Nanobody variants against a Chitinophaga receiver domain protein

The target was a response regulator receiver domain-containing protein from Chitinophaga, and the sequence used may be one domain of it. The site spanned helices, a strand and adjoining loops, mixing acidic side chains with hydrophobic ones.

Target sequence: MVRSILLIDDDADEIDILNEAVEMEGSGSTCDWAEGAEMAYGVLRVTRPDLILLDYNMPGPNGLICLEEIKKRKELQHIPVIIYSTCIDYSLQQEAISKGAFRCIQKPTSVYDLVKELKNLFTQV

Starting nanobody (VHH): QLQLVESGGGLVQAGGSMRLSCAASRNIRNYVMGWHRQAPGKQRELVAKIYGDSTDYADSVKGRFTISRDNTKNTVYLQMNSLKVEDTAVYYCAAGFALGPFYHWGQGTQVTVSS

Backbone model:
Amino acid sequence: MVRSILLIDDDADEIDILNEAVEMEGSGSTCDWAEGAEMAYGVLRVTRPDLILLDYNMPGPNGLICLEEIKKRKELQHIPVIIYSTCIDYSLQQEAISKGAFRCIQKPTSVYDLVKELKNLFTQV
Amino acid sequence: QLQLVESGGGLVQAGGSMRLSCAASRNIRNYVMGWHRQAPGKQRELVAKIYGDSTDYADSVKGRFTISRDNTKNTVYLQMNSLKVEDTAVYYCAAGFALGPFYHWGQGTQVTVSS
Repeated sequence: MVRSILLIDDDADEIDILNEAVEMEGSGSTCDWAEGAEMAYGVLRVTRPDLILLDYNMPGPNGLICLEEIKKRKELQHIPVIIYSTCIDYSLQQEAISKGAFRCIQKPTSVYDLVKELKNLFTQV
Repeated sequence: QLQLVESGGGLVQAGGSMRLSCAASRNIRNYVMGWHRQAPGKQRELVAKIYGDSTDYADSVKGRFTISRDNTKNTVYLQMNSLKVEDTAVYYCAAGFALGPFYHWGQGTQVTVSS
């Protein structure tokens, strides 16, 4: 099923990696990128993705602050938000879920593993 | 990482036409692709951009320039017609995402329009 993904991450390499995985996944799904929380708020004023991948470690508002701001908004609170980070410890996972995250996912180490994760996510959202 | 290589620039008479090409090293279907230009002593300016089937142009080139893309060849084109001396600039291919900045840039290709 075709899905739209918004990646919120200050590292431009991450959107290039995600785009490669989306193309390999093969459903014709789309991805878009906001380089931080402030840009994400602007994007979300005019678009409604099917899911959000949200990095935790961002300068300025971090991923948990950004998650909280997204979930405050009535028109956005239904969008699944996945905390998507190189490191997910128990404390981060518990706080993210309590703030309304759909899941926490540790960034895969290969594009092929990312494709598998995307296929799984697309069945759940 | 996405690499962008421009070609097709050169010298052309005013009133003439020229086509620029931008070869991308990876699939560009999800990228916003754009052409920017920088004339001597001026800031770089957006000339045209394309995202899916949607195109947008600077007022100074509307009706004269056409951006297009071939996703099967990972290539973006800029067809420039009715060229004017003021179109003289280095032209850069760029890639970004819908509401974000352009963040991949080519090295540029010189277009010189002589009277």

Residues are numbered sequentially along each chain, not by an antibody scheme. In the starting design, the binder's CDR1 lay against target helix residues D16, N19, E20 and E23 and the stretch from G28 to C31. Its CDR3 met target A12, I15, D16, D32, W33 and V43.

All structures and changes in binding were computed, and none was measured. Each mutant was compared with the baseline, the best design up to that point.

1. P101L was likely a wash for predicted binding. The CDR3 proline had only grazed target E35 and M39, whereas leucine rested against M39, and the backbone of binder L2 gained a hydrogen bond to target D16. These additions brought no evident benefit, so proline stayed.

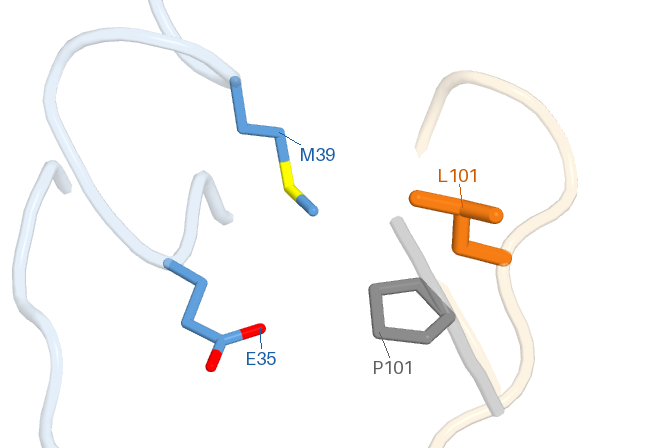
P101L is shown near target E35 and M39, with the old side chain gray, the new one orange and target residues blue. Only one of the repeated predictions is pictured each time, with dashes for its possible hydrogen bonds; a bond that most other predictions lack is treated as absent in the text.

2. With Y31Q, the binder's predicted hold on the target loosened sharply. The CDR1 tyrosine had hydrogen-bonded to target D16 and leaned on N19, and the mutant could not be placed reliably. Glutamine can also donate hydrogen bonds, so the ring's reach and rigidity probably mattered.

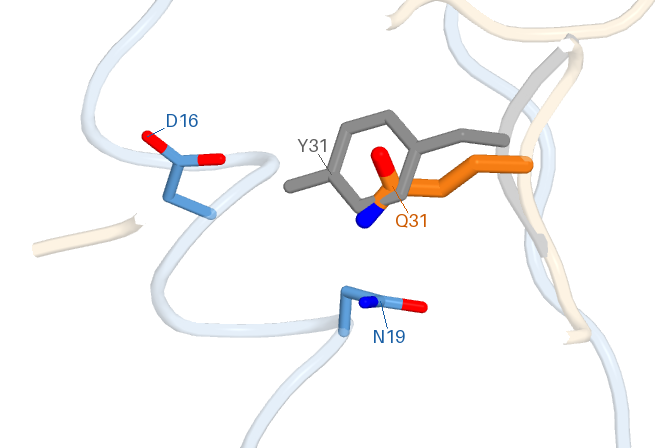
Y31Q is shown beside target D16 and N19.

3. Carrying Y51R, the binder was improved in predicted binding, and this mutant became the baseline. Neither tyrosine nor arginine at this CDR2 position touched the target consistently, so the contacts did not explain the gain. Attraction between the added positive charge and the acidic target was one possibility.

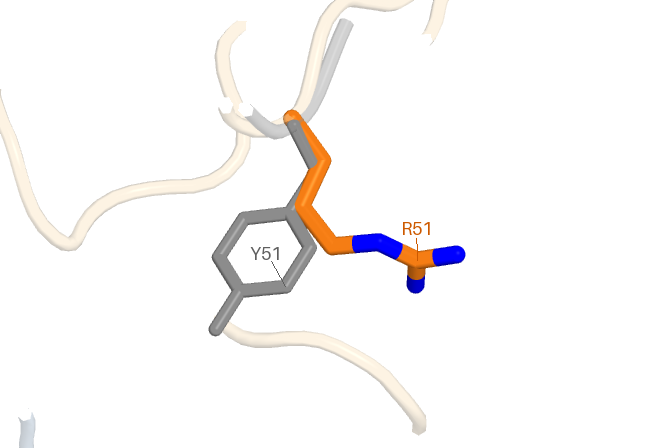
Y51R is shown with no target residue close enough to draw.

4. The N30H mutant was judged far worse than the baseline in computed binding. In CDR1, asparagine had hydrogen-bonded to target N19 and E23 while fitting against T30 and C31. Histidine gave no dependable complex, perhaps because its ring could not reproduce that fit between helix and strand.

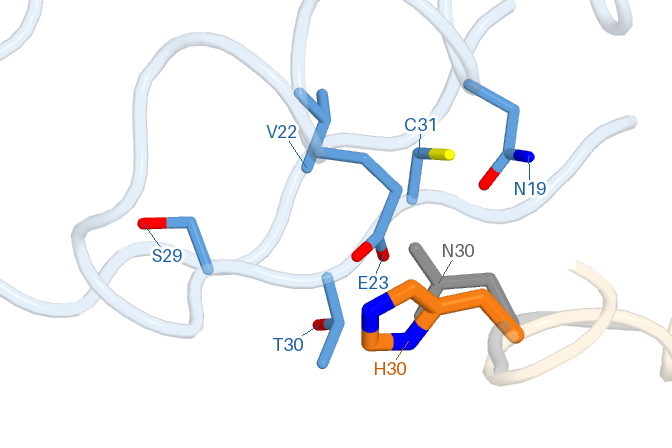
N30H is laid onto the earlier design's pose, among target N19, E23, T30 and C31.

5. R29N was likely a major setback for predicted binding. The CDR1 arginine had formed a salt bridge with target E23, hydrogen-bonded to the backbone of G28 and S29, and lain against G28. With asparagine, the binder's placement was uncertain. A short, neutral side chain presumably could not serve both the acid and the loop.

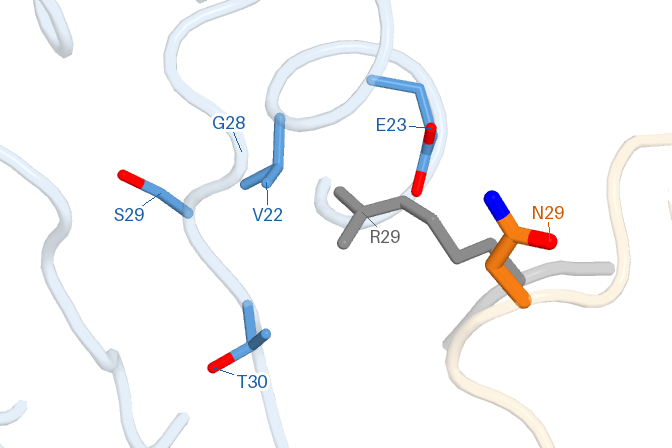
R29N is shown with target E23, G28 and S29.

6. With R29S, the modelled grip on the target weakened greatly, and no trustworthy bound arrangement emerged. Serine offers a hydroxyl but lacks the charge and length with which arginine had engaged target E23 and the G28 and S29 backbone. Polarity alone appeared insufficient.

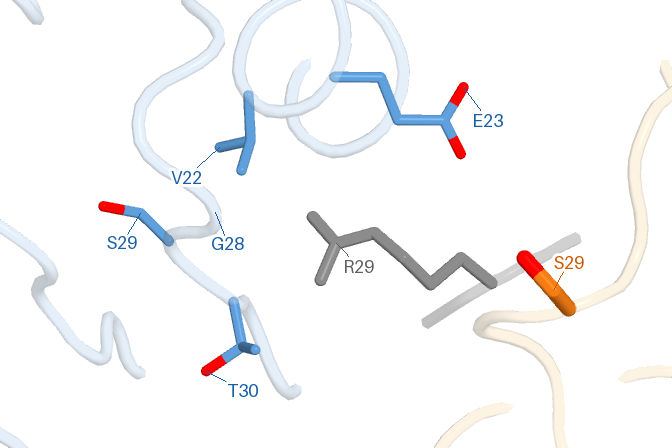
R29S is shown near target E23, G28 and S29.

7. Carrying N30L, the binder was severely impaired in predicted binding and had no well-defined position on the target. Leucine is close to asparagine in size but cannot make its side-chain hydrogen bonds to target N19 and E23, which suggested that filling the space was not enough.

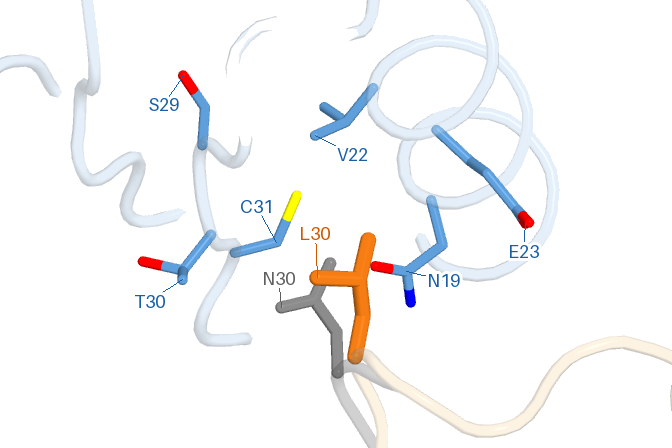
N30L is shown among target N19, E23, T30 and C31.

8. Set against the baseline, the L99R mutant was computed to bind far worse. The CDR3 leucine had made a hydrophobic contact with V43 on a target helix, and arginine left the complex unresolved. A long, charged side chain probably suited this nonpolar spot poorly, despite the target's overall acidity.

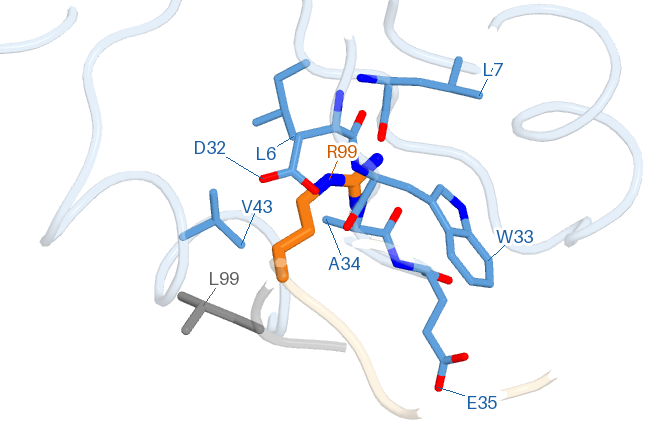
L99R is laid onto the earlier design's pose, near target D32, W33, E35 and V43.

9. H104Y was expected to be a large setback. The CDR3 histidine had sat against target D16 and hydrogen-bonded to it. The tyrosine mutant could not be positioned with confidence, possibly because the larger ring crowded the target helix.

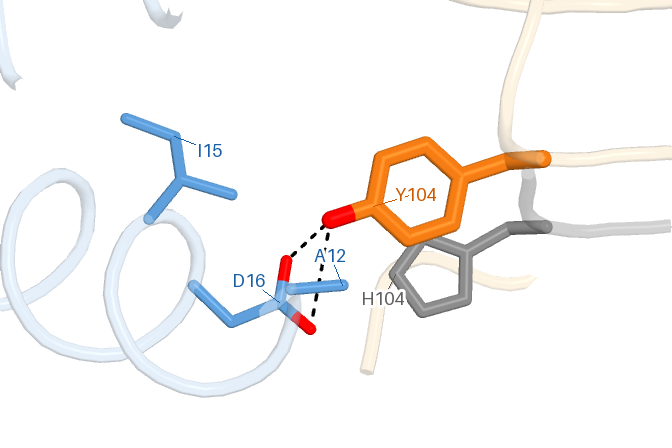
H104Y is shown with target A12, I15 and D16.

10. With H104N, the predicted hold was essentially unchanged, and histidine stayed. Asparagine gave up the contact with target D16 and made no lasting one in its place. The histidine's hydrogen bond therefore seemed dispensable, making bulk the likelier problem with tyrosine.

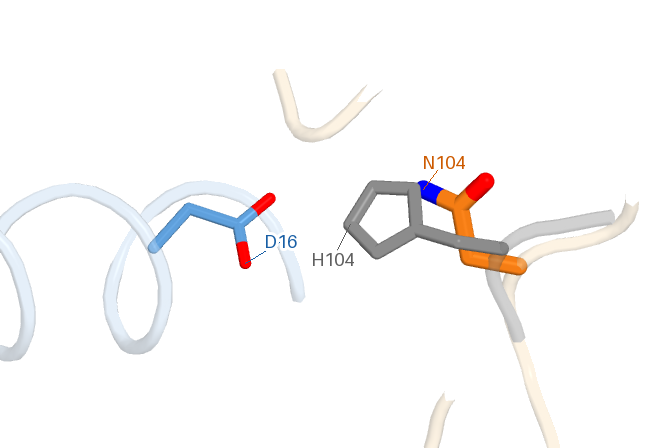
H104N is shown beside target D16.

11. Carrying Y103W, the binder was greatly impaired in modelled binding. The CDR3 tyrosine had nestled against target A12 and W33 and hydrogen-bonded to D16. Tryptophan yielded no convincing complex. It is aromatic too, but its wider ring and missing hydroxyl may have spoiled the fit.

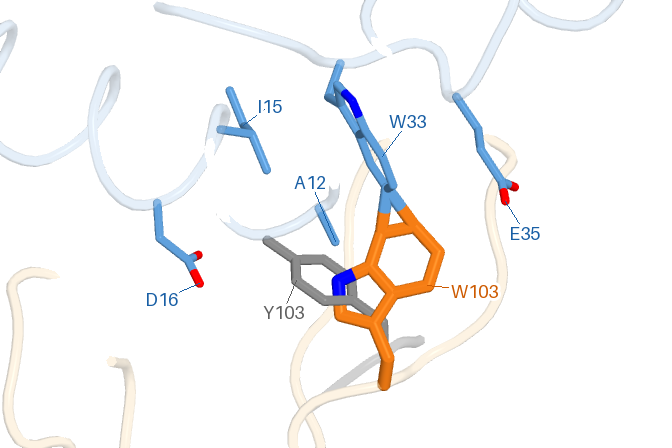
Y103W is shown among target A12, I15, D16 and W33.

12. The R29P mutant was judged far worse in predicted binding, with no reliable placement. Proline could not supply arginine's salt bridge to target E23 or its hydrogen bonds to the target loop. It also restricts the backbone, but the similar results with asparagine and serine pointed to loss of arginine as the shared cause.

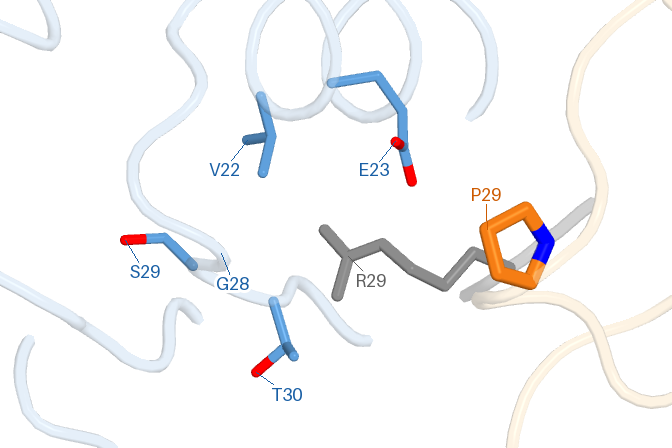
R29P is shown next to target E23, G28 and S29.

13. F97L was likely a severe setback for computed binding. The CDR3 phenylalanine had lain against target I15 and strand residues C31, D32 and W33. With leucine, the binding geometry was uncertain. A broad, flat ring probably filled the space between helix and strand better than a smaller, branched side chain.

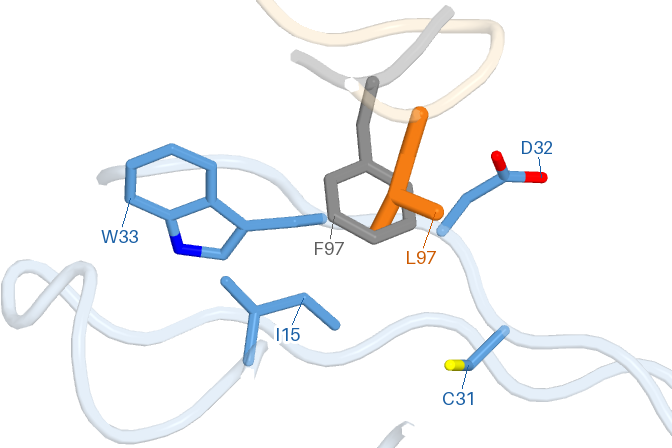
F97L is shown with target I15, C31, D32 and W33.

14. With G52F, the predicted hold tightened greatly, and the replacement joined Y51R in the baseline. The CDR2 glycine had made no stable contact, whereas phenylalanine settled against T30 on the target strand. The gain plausibly came from covering surface that glycine, with no side chain, could not reach.

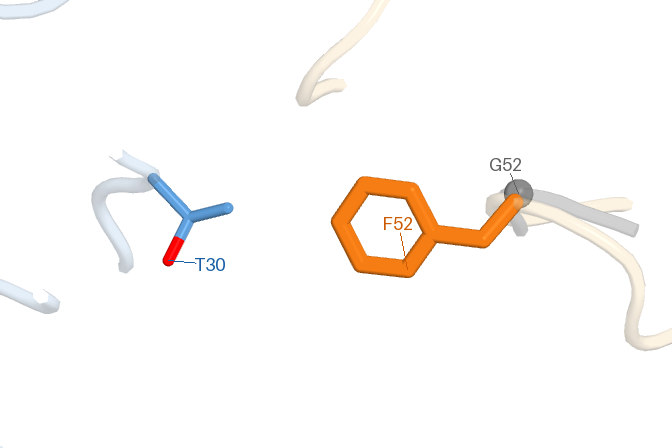
G52F is shown beside target T30.

15. Carrying N30Y, the binder was heavily impaired in predicted binding relative to the new baseline, and its position was poorly defined. Tyrosine was probably too large for the niche where asparagine had bonded to target N19 and E23. As with histidine and leucine, the compact amide was lost.

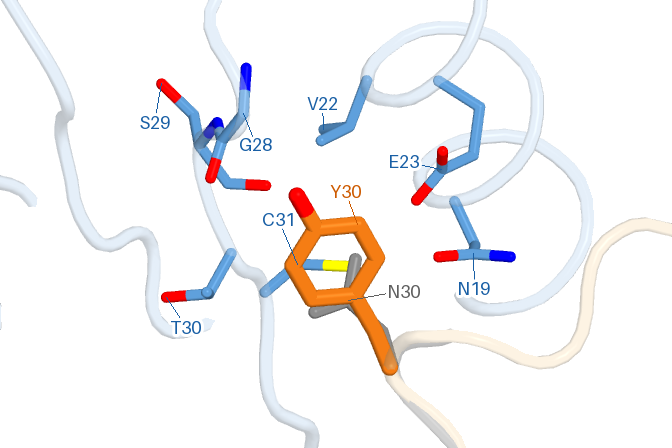
N30Y is laid onto the earlier design's pose, near target N19, E23, T30 and C31.

16. Compared with the baseline, the R26Y mutant was predicted to bind worse. This CDR1 arginine had paired with target E20 in the starting design but no longer held a steady contact, and tyrosine only brushed E20. Binder Y31 gained contact with target N19, while the backbone of binder A98 lost its hydrogen bond to target D32. That loss, or the removal of positive charge, may have accounted for the decline.

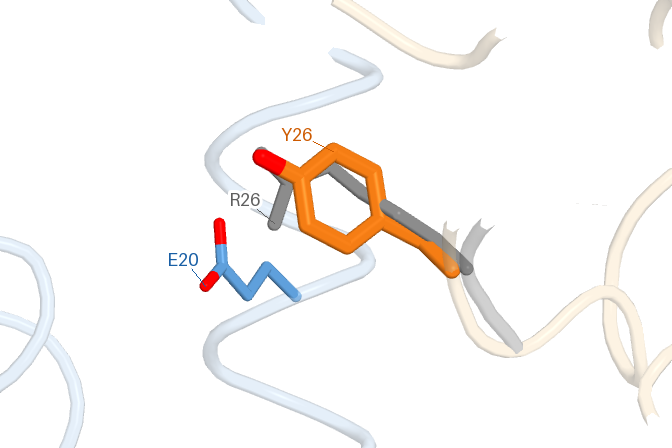
R26Y is shown near target E20.

17. N30I was expected to be a major setback, and it produced no credible bound structure. Branched, nonpolar isoleucine could not replace asparagine's hydrogen bonds to target N19 and E23. Taken together, the replacements here suggested a need for both small size and precise polar geometry.

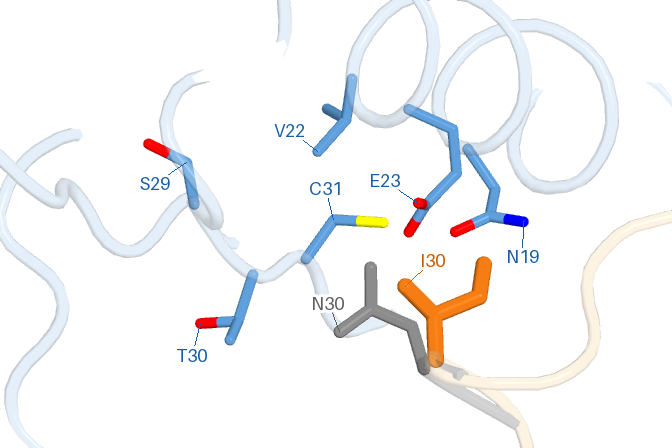
N30I is laid onto the earlier design's pose, with target N19, E23, T30 and C31.

18. With F97L, now made in the baseline containing F52, the predicted hold again loosened sharply. Phenylalanine had contacted target I15, C31 and W33, whereas leucine touched I15 and D32. Binder N30 traded its hydrogen bond to target E23 for one to the C31 backbone, binder Y31 gained contact with target N19, and binder F52 came off target T30. The ring at 97 thus seemed to help seat the other loops.

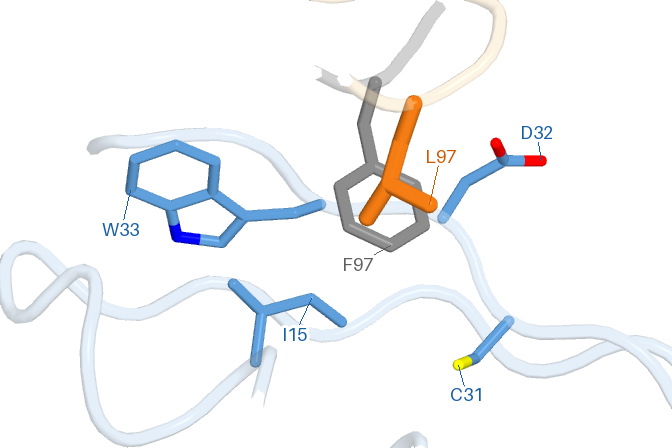
F97L is shown among target I15, C31, D32 and W33.

The best design overall was Y51R/G52F, predicted to bind far better than the start, with moderate confidence in its modelled interface.

Final sequence: QLQLVESGGGLVQAGGSMRLSCAASRNIRNYVMGWHRQAPGKQRELVAKIRFDSTDYADSVKGRFTISRDNTKNTVYLQMNSLKVEDTAVYYCAAGFALGPFYHWGQGTQVTVSS

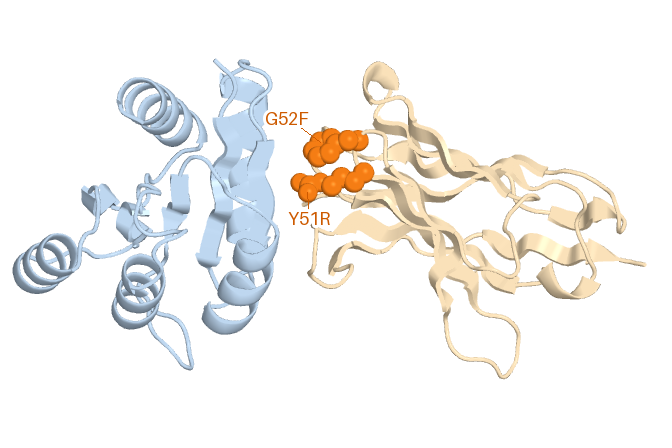
The whole final complex is shown with the target pale blue, the binder pale orange and the Y51R/G52F side chains as orange spheres.

The predictions favored a CDR1 with specific polar partners for the acidic helix: a long, positive R29 for target E23 and the nearby loop backbone, a compact amide at N30 for target N19 and E23, and a phenol at Y31 for target D16. In CDR3, they favored aromatic F97 against target I15, C31 and W33, hydrophobic L99 against target V43, and Y103 combining ring contacts with a hydrogen bond to target D16.

The predicted gains came from CDR2, with an aromatic ring at binder 52 over target T30 and a positive charge at binder 51. In the final model, R51 formed a salt bridge with target D32 and a hydrogen bond to the target's C31 backbone, although neither was evident when it was introduced.

Binder position 101 tolerated leucine and 104 tolerated asparagine, without benefit. The predictions argued against replacing binder R29, N30 or Y31, shrinking F97, putting arginine at 99, enlarging the rings at 103 or 104 and, less strongly, exchanging R26 for tyrosine.